A computed substitution series in a minibinder against a NIPSNAP domain protein

The target was a NIPSNAP domain-containing protein from Pseudomonadota, and the sequence used may represent just one of its domains.

Target sequence: MIVDERTYTIAPGLLSEYLAEHLRVALPIMRKHLGEPFAYFTTETGELNQFVHLWRYENMADRETRREALYRDADWLDYRRSTGERGWVRHQHNRLLKSLAGAPTALAEGRHDAR

Starting binder, a 77-residue minibinder: SDDDDNRRDYRLLRRMAALLRRLAAQGDPDFAPAYRAFARVFAPYVDRNRDNPDDADFQQAARLFSRYDQIYDFQQQ

Co-folded model of the target and the binder:
Amino acid sequence: MIVDERTYTIAPGLLSEYLAEHLRVALPIMRKHLGEPFAYFTTETGELNQFVHLWRYENMADRETRREALYRDADWLDYRRSTGERGWVRHQHNRLLKSLAGAPTALAEGRHDAR
Amino acid sequence: SDDDDNRRDYRLLRRMAALLRRLAAQGDPDFAPAYRAFARVFAPYVDRNRDNPDDADFQQAARLFSRYDQIYDFQQQ
Repeated sequence: MIVDERTYTIAPGLLSEYLAEHLRVALPIMRKHLGEPFAYFTTETGELNQFVHLWRYENMADRETRREALYRDADWLDYRRSTGERGWVRHQHNRLLKSLAGAPTALAEGRHDAR
Repeated sequence: SDDDDNRRDYRLLRRMAALLRRLAAQGDPDFAPAYRAFARVFAPYVDRNRDNPDDADFQQAARLFSRYDQIYDFQQQ
């Protein structure tokens, strides 16, 4: 099991607008291909105006397969065209995390099995 | 053998990363299919080596993958 920890830095003053459109439009499309998100956060302190979203995959091959299906979805292409012109995302970064064998799962409430 | 496969795949990943570097620098549309080929080699390589995180070749391959994964990801936004 791997987790893709994605951090998007949003332009100051635009975070609420970005999140509303993400939840309304992007999330349903992503859910179709990637399943339920592992977790969604915004930063409370530290570097502000960041959206942190985590996605669980069985392995790297699973991630590539599902991500490619998402990127070919016509609704995703339409969303990308629309949002690319709005200048919401200043930076994006990710880390691919693997579970520790025998360690506690990361799932406490929004349950995805970490086996 | 797995050691031979790992050495072969590591050398291939390095050559593919060199191509990705050039294509990214040029804004070449061939970056996307080149990245996908790179990811297809990287995926089984990382799965075979996930229990040996201190291996120097693995760590270098992971750094190269991280760089081009982020570029690809940004292009798909």

The site spanned helices and strands. Its helical side included target M60, the charged R63, E64, R67 and E68, and further along Y71, W76 and R80. The strands supplied R6, Y8 and the stretch from R90 to K98. The starting binder laid its second helix along target M60 to E68, while its third reached from M60 across to the strands.

All structures and changes in binding described here came from computation, not experiment. A script chose the substitutions, and each variant was built on and compared with the best design so far, called the incumbent.

The first variant, R67P in the binder's third helix, was predicted to boost binding. Neither arginine nor proline kept a steady contact with the target. Elsewhere, binder D47 settled against target N59 and M60 and hydrogen-bonded to the M60 backbone, while binder R36 and A43 lost their packing against target E68 and A61, respectively. Proline often bends a helix and may have altered how the binder sat, but the contacts do not establish a cause. R67P was carried forward.

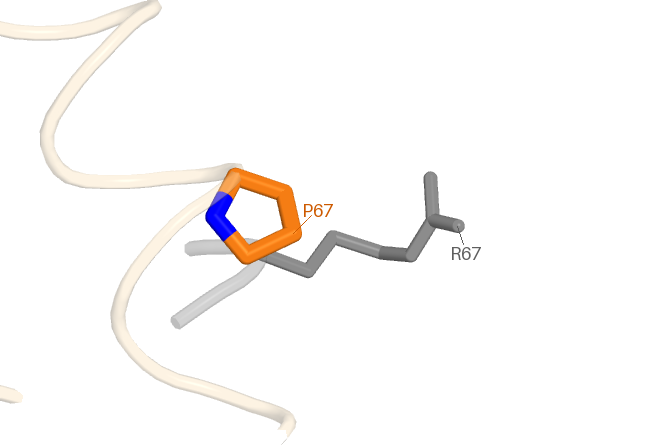
Binder R67P, with no target residue near enough to draw; close-ups show the old side chain in gray, the new one in orange and target residues in blue. The close-ups each come from a single predicted structure, whose polar contacts are dashed; a bond that most other predictions lack is treated as absent in the text.

R40Q with Q70R was predicted to diminish binding sharply. Binder R40 had only grazed target E68, whereas Q70 had lain against target Q92 and H93 and made a backbone hydrogen bond to Q92. The variant could not be placed reliably on the target. A long, charged arginine may fit that strand poorly, though the two substitutions could not be separated.

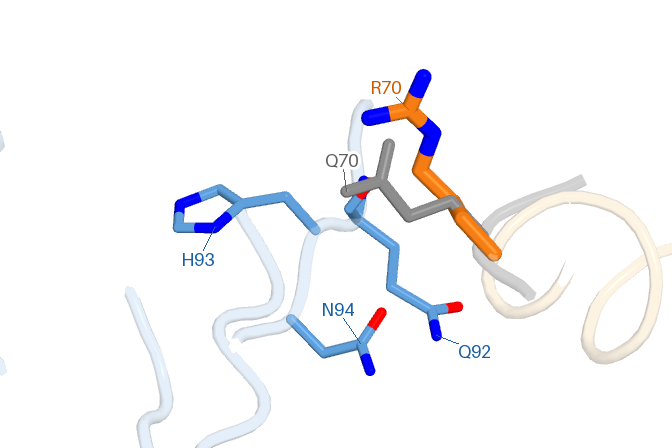
Binder Q70R beside target Q92, H93 and N94.

A39Y, in the second helix, was predicted to destabilize the complex severely. The alanine had rested against target E64, and with tyrosine no dependable binding arrangement emerged. This incumbent may have been unable to accommodate the ring, but there were no new contacts to test that idea against.

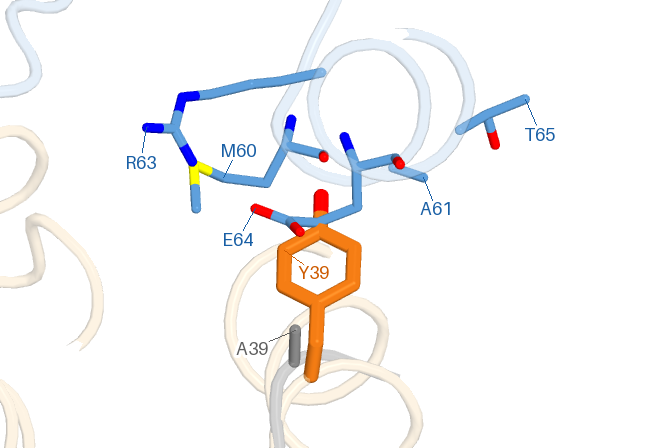
Binder A39Y, overlaid on the earlier design's pose, with target M60, A61, R63, E64 and T65.

The pair A39L and A43I was predicted to diminish binding. Isoleucine at binder position 43 reached target M60, A61 and E64, where alanine had packed only against M60. However, L39 did not keep the alanine's contact with target E64, and the binder shifted. The added bulk may have displaced the helix, so that wider contact at one position brought no overall benefit.

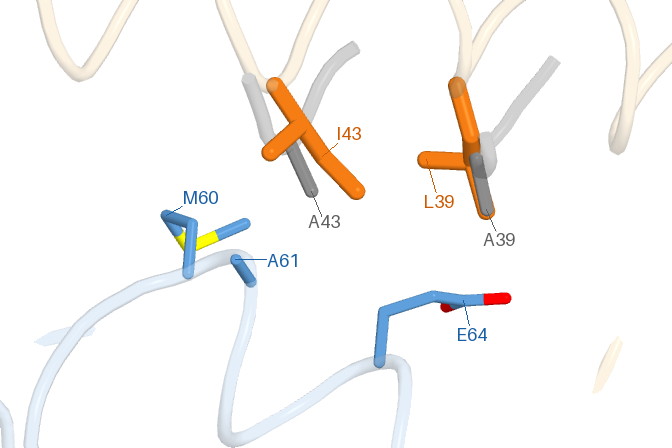
Binder A43I and A39L near target M60, A61 and E64.

For F42V with D47E, the prediction was a steep drop in binding. Binder F42 had packed against target M60, and D47 had touched target N59 and M60 while hydrogen-bonding to the backbone of M60 and A61. The variant's position on the target was uncertain. Valine offers less nonpolar surface to the methionine, and glutamate moves the carboxylate one carbon outward, so either could have been responsible.

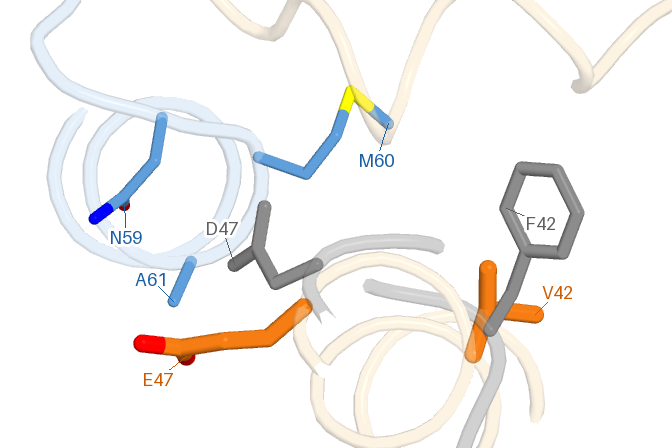
Binder D47E and F42V, overlaid on the earlier design's pose, with target N59, M60 and A61.

R36K was predicted to destabilize the complex greatly. Binder R36 had made only glancing contact with target E68, and the lysine variant yielded no trustworthy model of the complex. The contacts do not explain so large an effect from a substitution that preserved the charge.

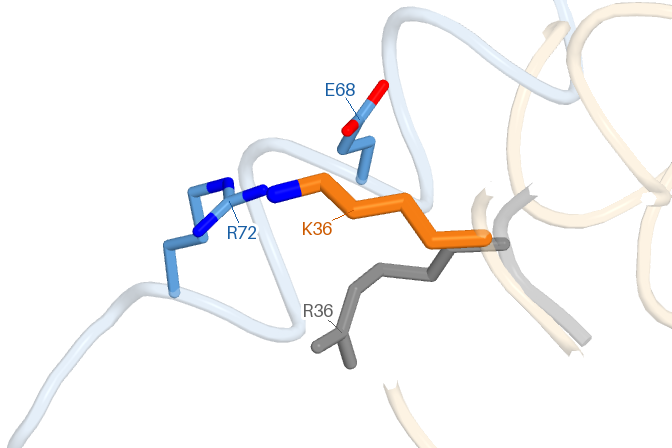
Binder R36K, overlaid on the earlier design's pose, with target E68 and R72.

F58Y and D69M together, both in the third helix, were predicted to stabilize the complex. Binder F58 had made no lasting contact, and Y58 merely brushed target K98. Binder D69 had formed salt bridges with target R6, R63 and R67 and a hydrogen bond to N94, but it also lay near the like charge of target D4. Methionine exchanged all of this for packing against target N94 and L96.

Nearby, binder D73 gained hydrogen bonds with target Q92 and N94, and binder F74 reached target H91, although binder A39, F65 and Q70 each lost some packing. Burying a carboxylate near another acid is costly, so a flexible nonpolar side chain may have suited this spot better despite the lost salt bridges. Neither substitution was tested alone, and both entered the incumbent.

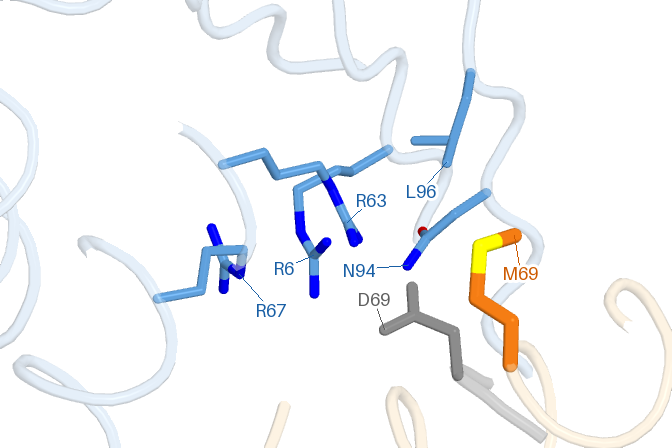
Binder D69M among target R6, R63, R67, N94 and L96.

D3E left predicted binding essentially unchanged. Neither acid made steady contact with the target from this position in the binder's first helix, consistent with a neutral result. The incumbent kept D3.

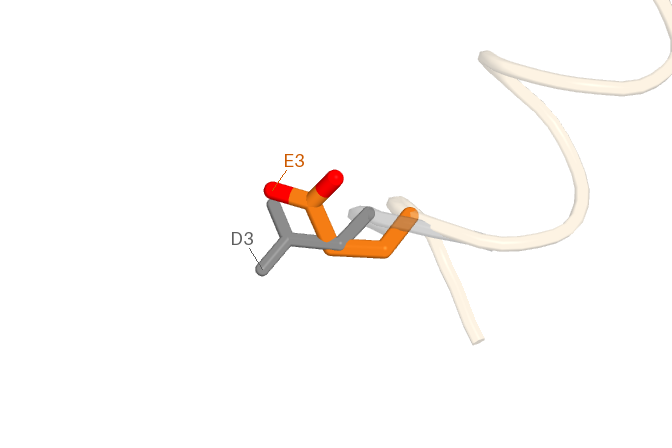
Binder D3E, with no target residue near enough to draw.

With F42W, binding was predicted to diminish drastically. The binder's phenylalanine had lain against target M60, and the tryptophan variant found no reliable placement. Together with the earlier valine variant, this suggested a space fitted to phenylalanine, although valine had not been tested alone.

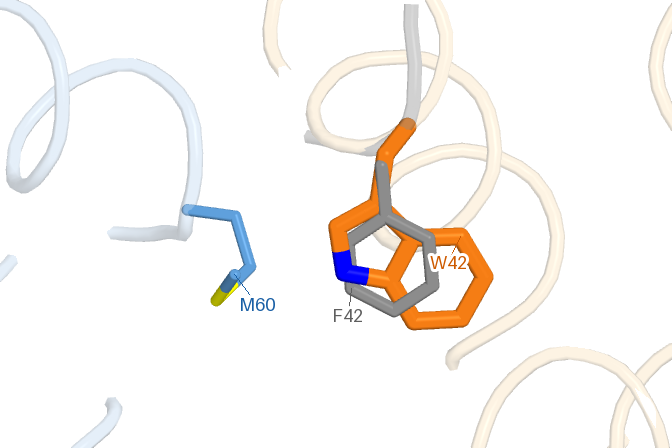
Binder F42W beside target M60.

A39Y was tried again on the current incumbent and was predicted to boost binding. Where alanine now scarcely reached target E64, tyrosine packed against both M60 and E64 and hydrogen-bonded to the M60 backbone. Binder R40 gained packing and a salt bridge with target E64, binder Q70 regained target H93, and binder D47 came away from target N59 and M60.

Tyrosine plausibly suited this spot because its ring can cover nonpolar surface while its hydroxyl meets a polar partner. The only sequence differences from the earlier A39Y variant were F58Y and D69M, so its predicted value depended on one or both of them. A39Y was retained.

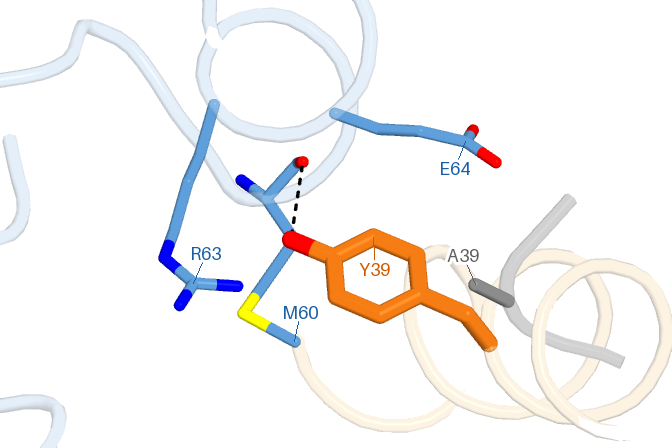
Binder A39Y with target M60, R63 and E64.

Q75E with Q76L, near the binder's C-terminus, was predicted to destabilize the complex substantially. Position 75 only skimmed target R80 with either residue, so the new acid gained no salt bridge. Binder Q76 had packed against target Y71, made a backbone hydrogen bond to W76 and hydrogen-bonded to R80, but leucine kept only faint contact with the three. Losing the polar amide was the likelier cause, though it was not isolated.

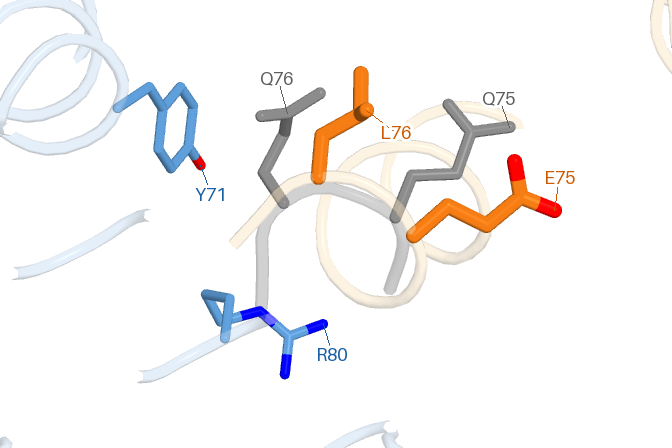
Binder Q76L and Q75E near target Y71 and R80.

A large loss of binding was predicted for R36E with Q70R. Binder R36 had lightly touched target E64 and E68, and glutamate left a negative charge near that acidic patch. Binder Q70 had packed against target H93 and N94 and hydrogen-bonded to the N94 backbone, whereas arginine just grazed Q92 and H93. Binder F65 gained packing on target L96, but hydrogen bonds from binder Y72 to target E68 and from binder D73 to target Q92 disappeared. Charge repulsion and a looser hold on the strand could both have contributed.

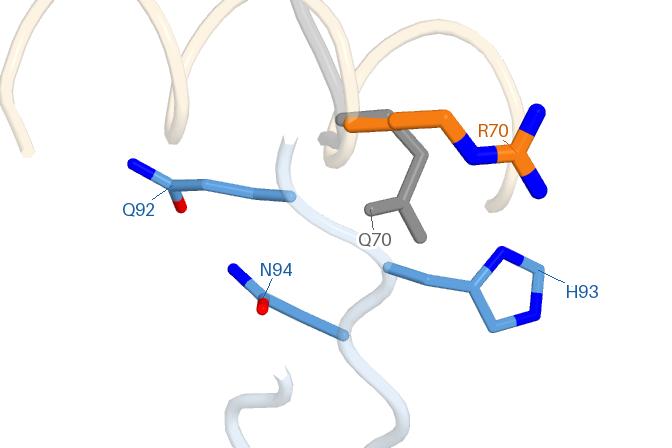
Binder Q70R with target Q92, H93 and N94.

M16Q combined with R36K was predicted to stabilize the complex. Position 16, in the binder's first helix, had no steady target contact before or after. Lysine at 36 turned the arginine's marginal contacts into a salt bridge with target E68, which offers a plausible explanation, although an indirect effect of M16Q could not be excluded. R36K alone had fared badly on an earlier incumbent, so lysine was not inherently preferable and probably needed the surrounding changes. Both substitutions were carried forward.

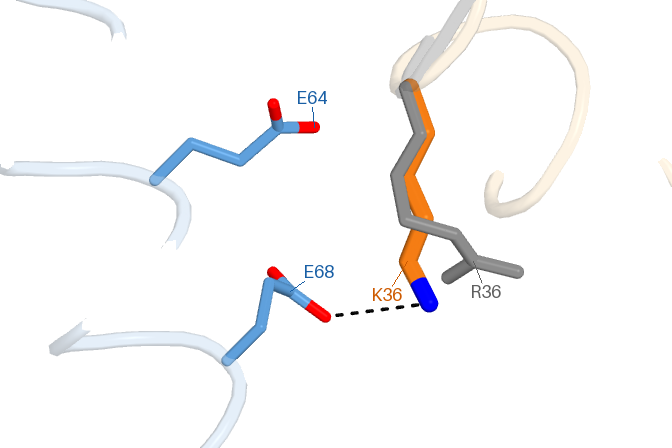
Binder R36K with target E64 and E68.

Y39Q was predicted to diminish binding greatly. In the incumbent, binder Y39 packed against target M60 and E64 and hydrogen-bonded to R63 and the M60 backbone. Glutamine kept only the E64 packing. Binder R40 also lost its hold on target E64, and binder D47 returned to target N59 and M60. A polar side chain alone apparently could not replace the ring and its hydroxyl.

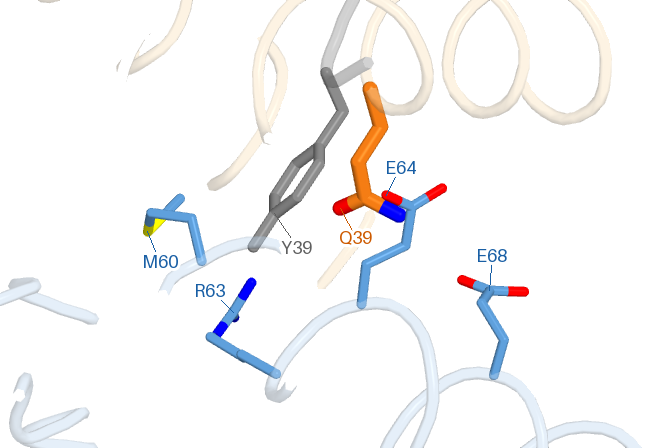
Binder Y39Q with target M60, R63, E64 and E68.

Q70R paired with Q76D was predicted to destabilize the complex severely. Binder Q70 had engaged target H93 and N94, and binder Q76 had engaged target Y71, W76 and R80. With both replaced, the binder could not be positioned with confidence. Aspartate might seem a good partner for target R80, but it is shorter than glutamine and may not have spanned the same contacts. Every variant containing Q70R had fared badly, always with a second substitution present.

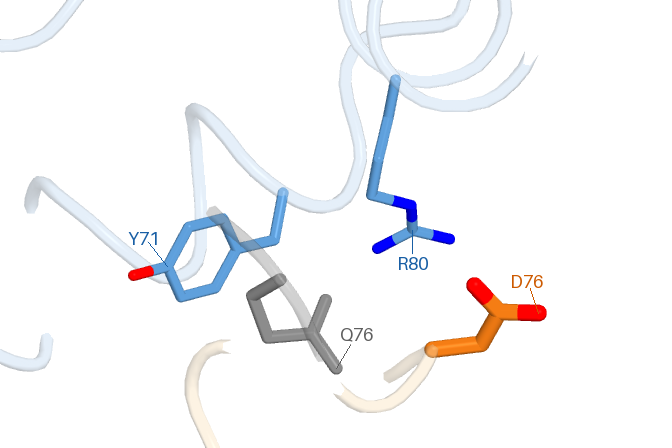
Binder Q76D, overlaid on the earlier design's pose, with target Y71 and R80.

R40S with D51K brought a pronounced fall in predicted binding. Serine lost the packing and salt bridge that binder R40 had made with target E64. In the binder's loop, D51 had been in slight contact with target K98, while K51 made no lasting contact, perhaps because the two lysines repelled each other. Binder R50 lost its backbone hydrogen bond to target K98, and a new hydrogen bond from binder Y58 to that lysine evidently did not compensate.

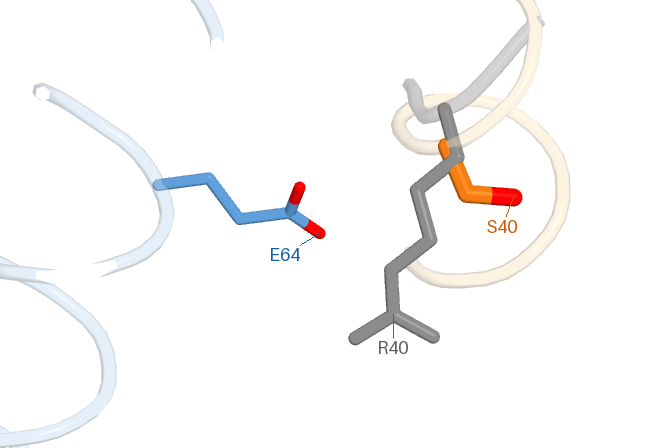
Binder R40S beside target E64.

F65Q, in the third helix, was predicted to diminish binding markedly. The phenylalanine had packed against target M60, and glutamine made no steady contact. Binder Y39 lost its hydrogen bond to target R63, binder R40 left target E64, and binder D47 moved back onto target N59 and M60. The ring probably helped both to enclose the methionine and to keep the neighbouring helix in position.

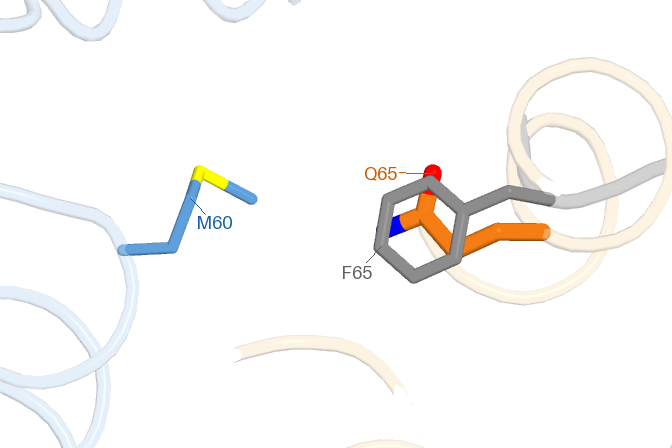
Binder F65Q beside target M60.

The combination of R40M and F74H was predicted to destabilize the complex considerably. Methionine is long but uncharged, and it kept none of binder R40's contacts with target E64. Binder F74 had covered target H91 and Q92, while the smaller, more polar histidine reached only Q92. Both the helical and strand sides thus lost contacts, and their shares of the effect remained unknown.

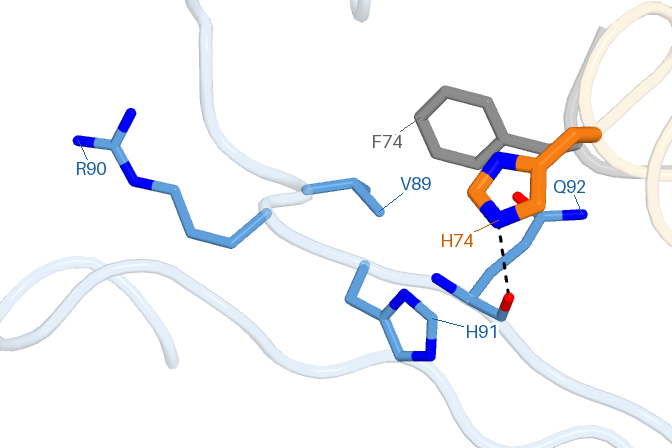
Binder F74H with target V89, R90, H91 and Q92.

Reverting the tyrosine with Y39A was predicted to diminish binding sharply. Alanine hardly touched target E64 and lost the contacts with M60 and R63. As with Y39Q, binder R40 gave up its salt bridge to target E64, and binder D47 returned to target N59 and M60. Two separate replacements therefore suggested that, in this background, Y39 also supported its neighbour's salt bridge.

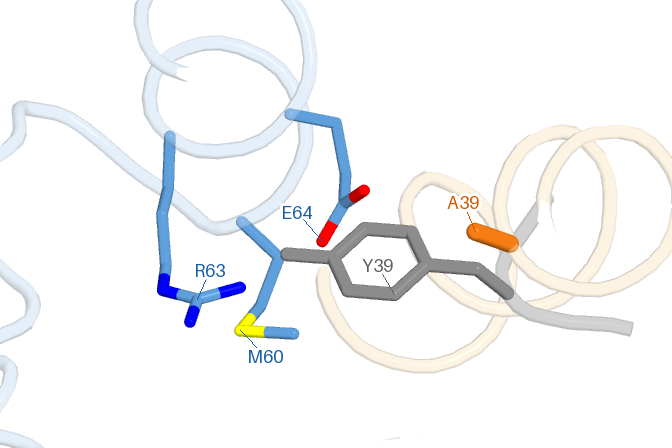
Binder Y39A with target M60, R63 and E64.

The best design overall was the incumbent established by M16Q and R36K, which also carried A39Y, F58Y, R67P and D69M. It was predicted to bind far better than the starting design, and its interface was modelled with confidence.

Final binder sequence: SDDDDNRRDYRLLRRQAALLRRLAAQGDPDFAPAYKAFYRVFAPYVDRNRDNPDDADYQQAARLFSPYMQIYDFQQQ

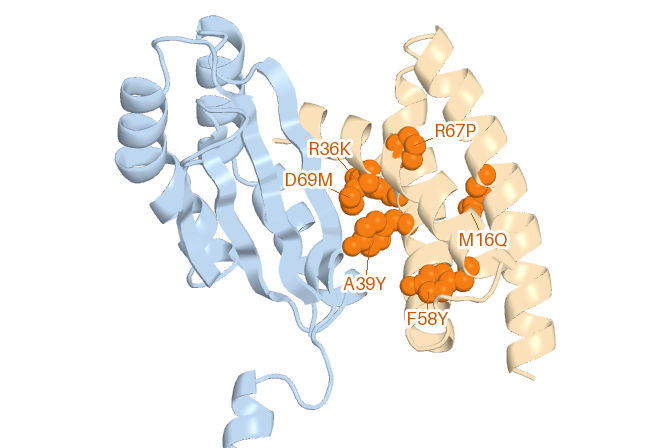
The final complex, with the target in pale blue, the binder in pale orange and side chains that differ from the start as orange spheres.

For this target, the predictions favored a nonpolar enclosure around M60, built from binder Y39, F42, A43, V46 and F65. Single substitutions gave the clearest support for tyrosine at 39 and phenylalanine at 42 and 65. Beside this enclosure, they favored positive side chains facing the target's acids, with binder R40 paired to E64 and K36 to E68. The gains involving Y39 and K36 appeared only after other changes, so a substitution rejected in one background may deserve another test.

Along the strands, the favored design placed nonpolar M69 against target N94 and L96, the Q70 amide by H93 and N94, and the F74 ring over H91 and Q92. Binder D73 supplied salt bridges to target R6 and R63. Binder R50 held target K98 through a backbone hydrogen bond, while binder Y72 and Q76 packed against target Y71 and hydrogen-bonded to E68 and R80, respectively.

The predictions argued against tryptophan at binder position 42, glutamine at 65, and glutamine or alanine at 39 once the tyrosine was established. Less certainly, because the evidence came from paired substitutions, they disfavored an acid at 36, loss of the positive charge at 40, lysine at 51, arginine at 70, histidine at 74, and leucine or aspartate at 76.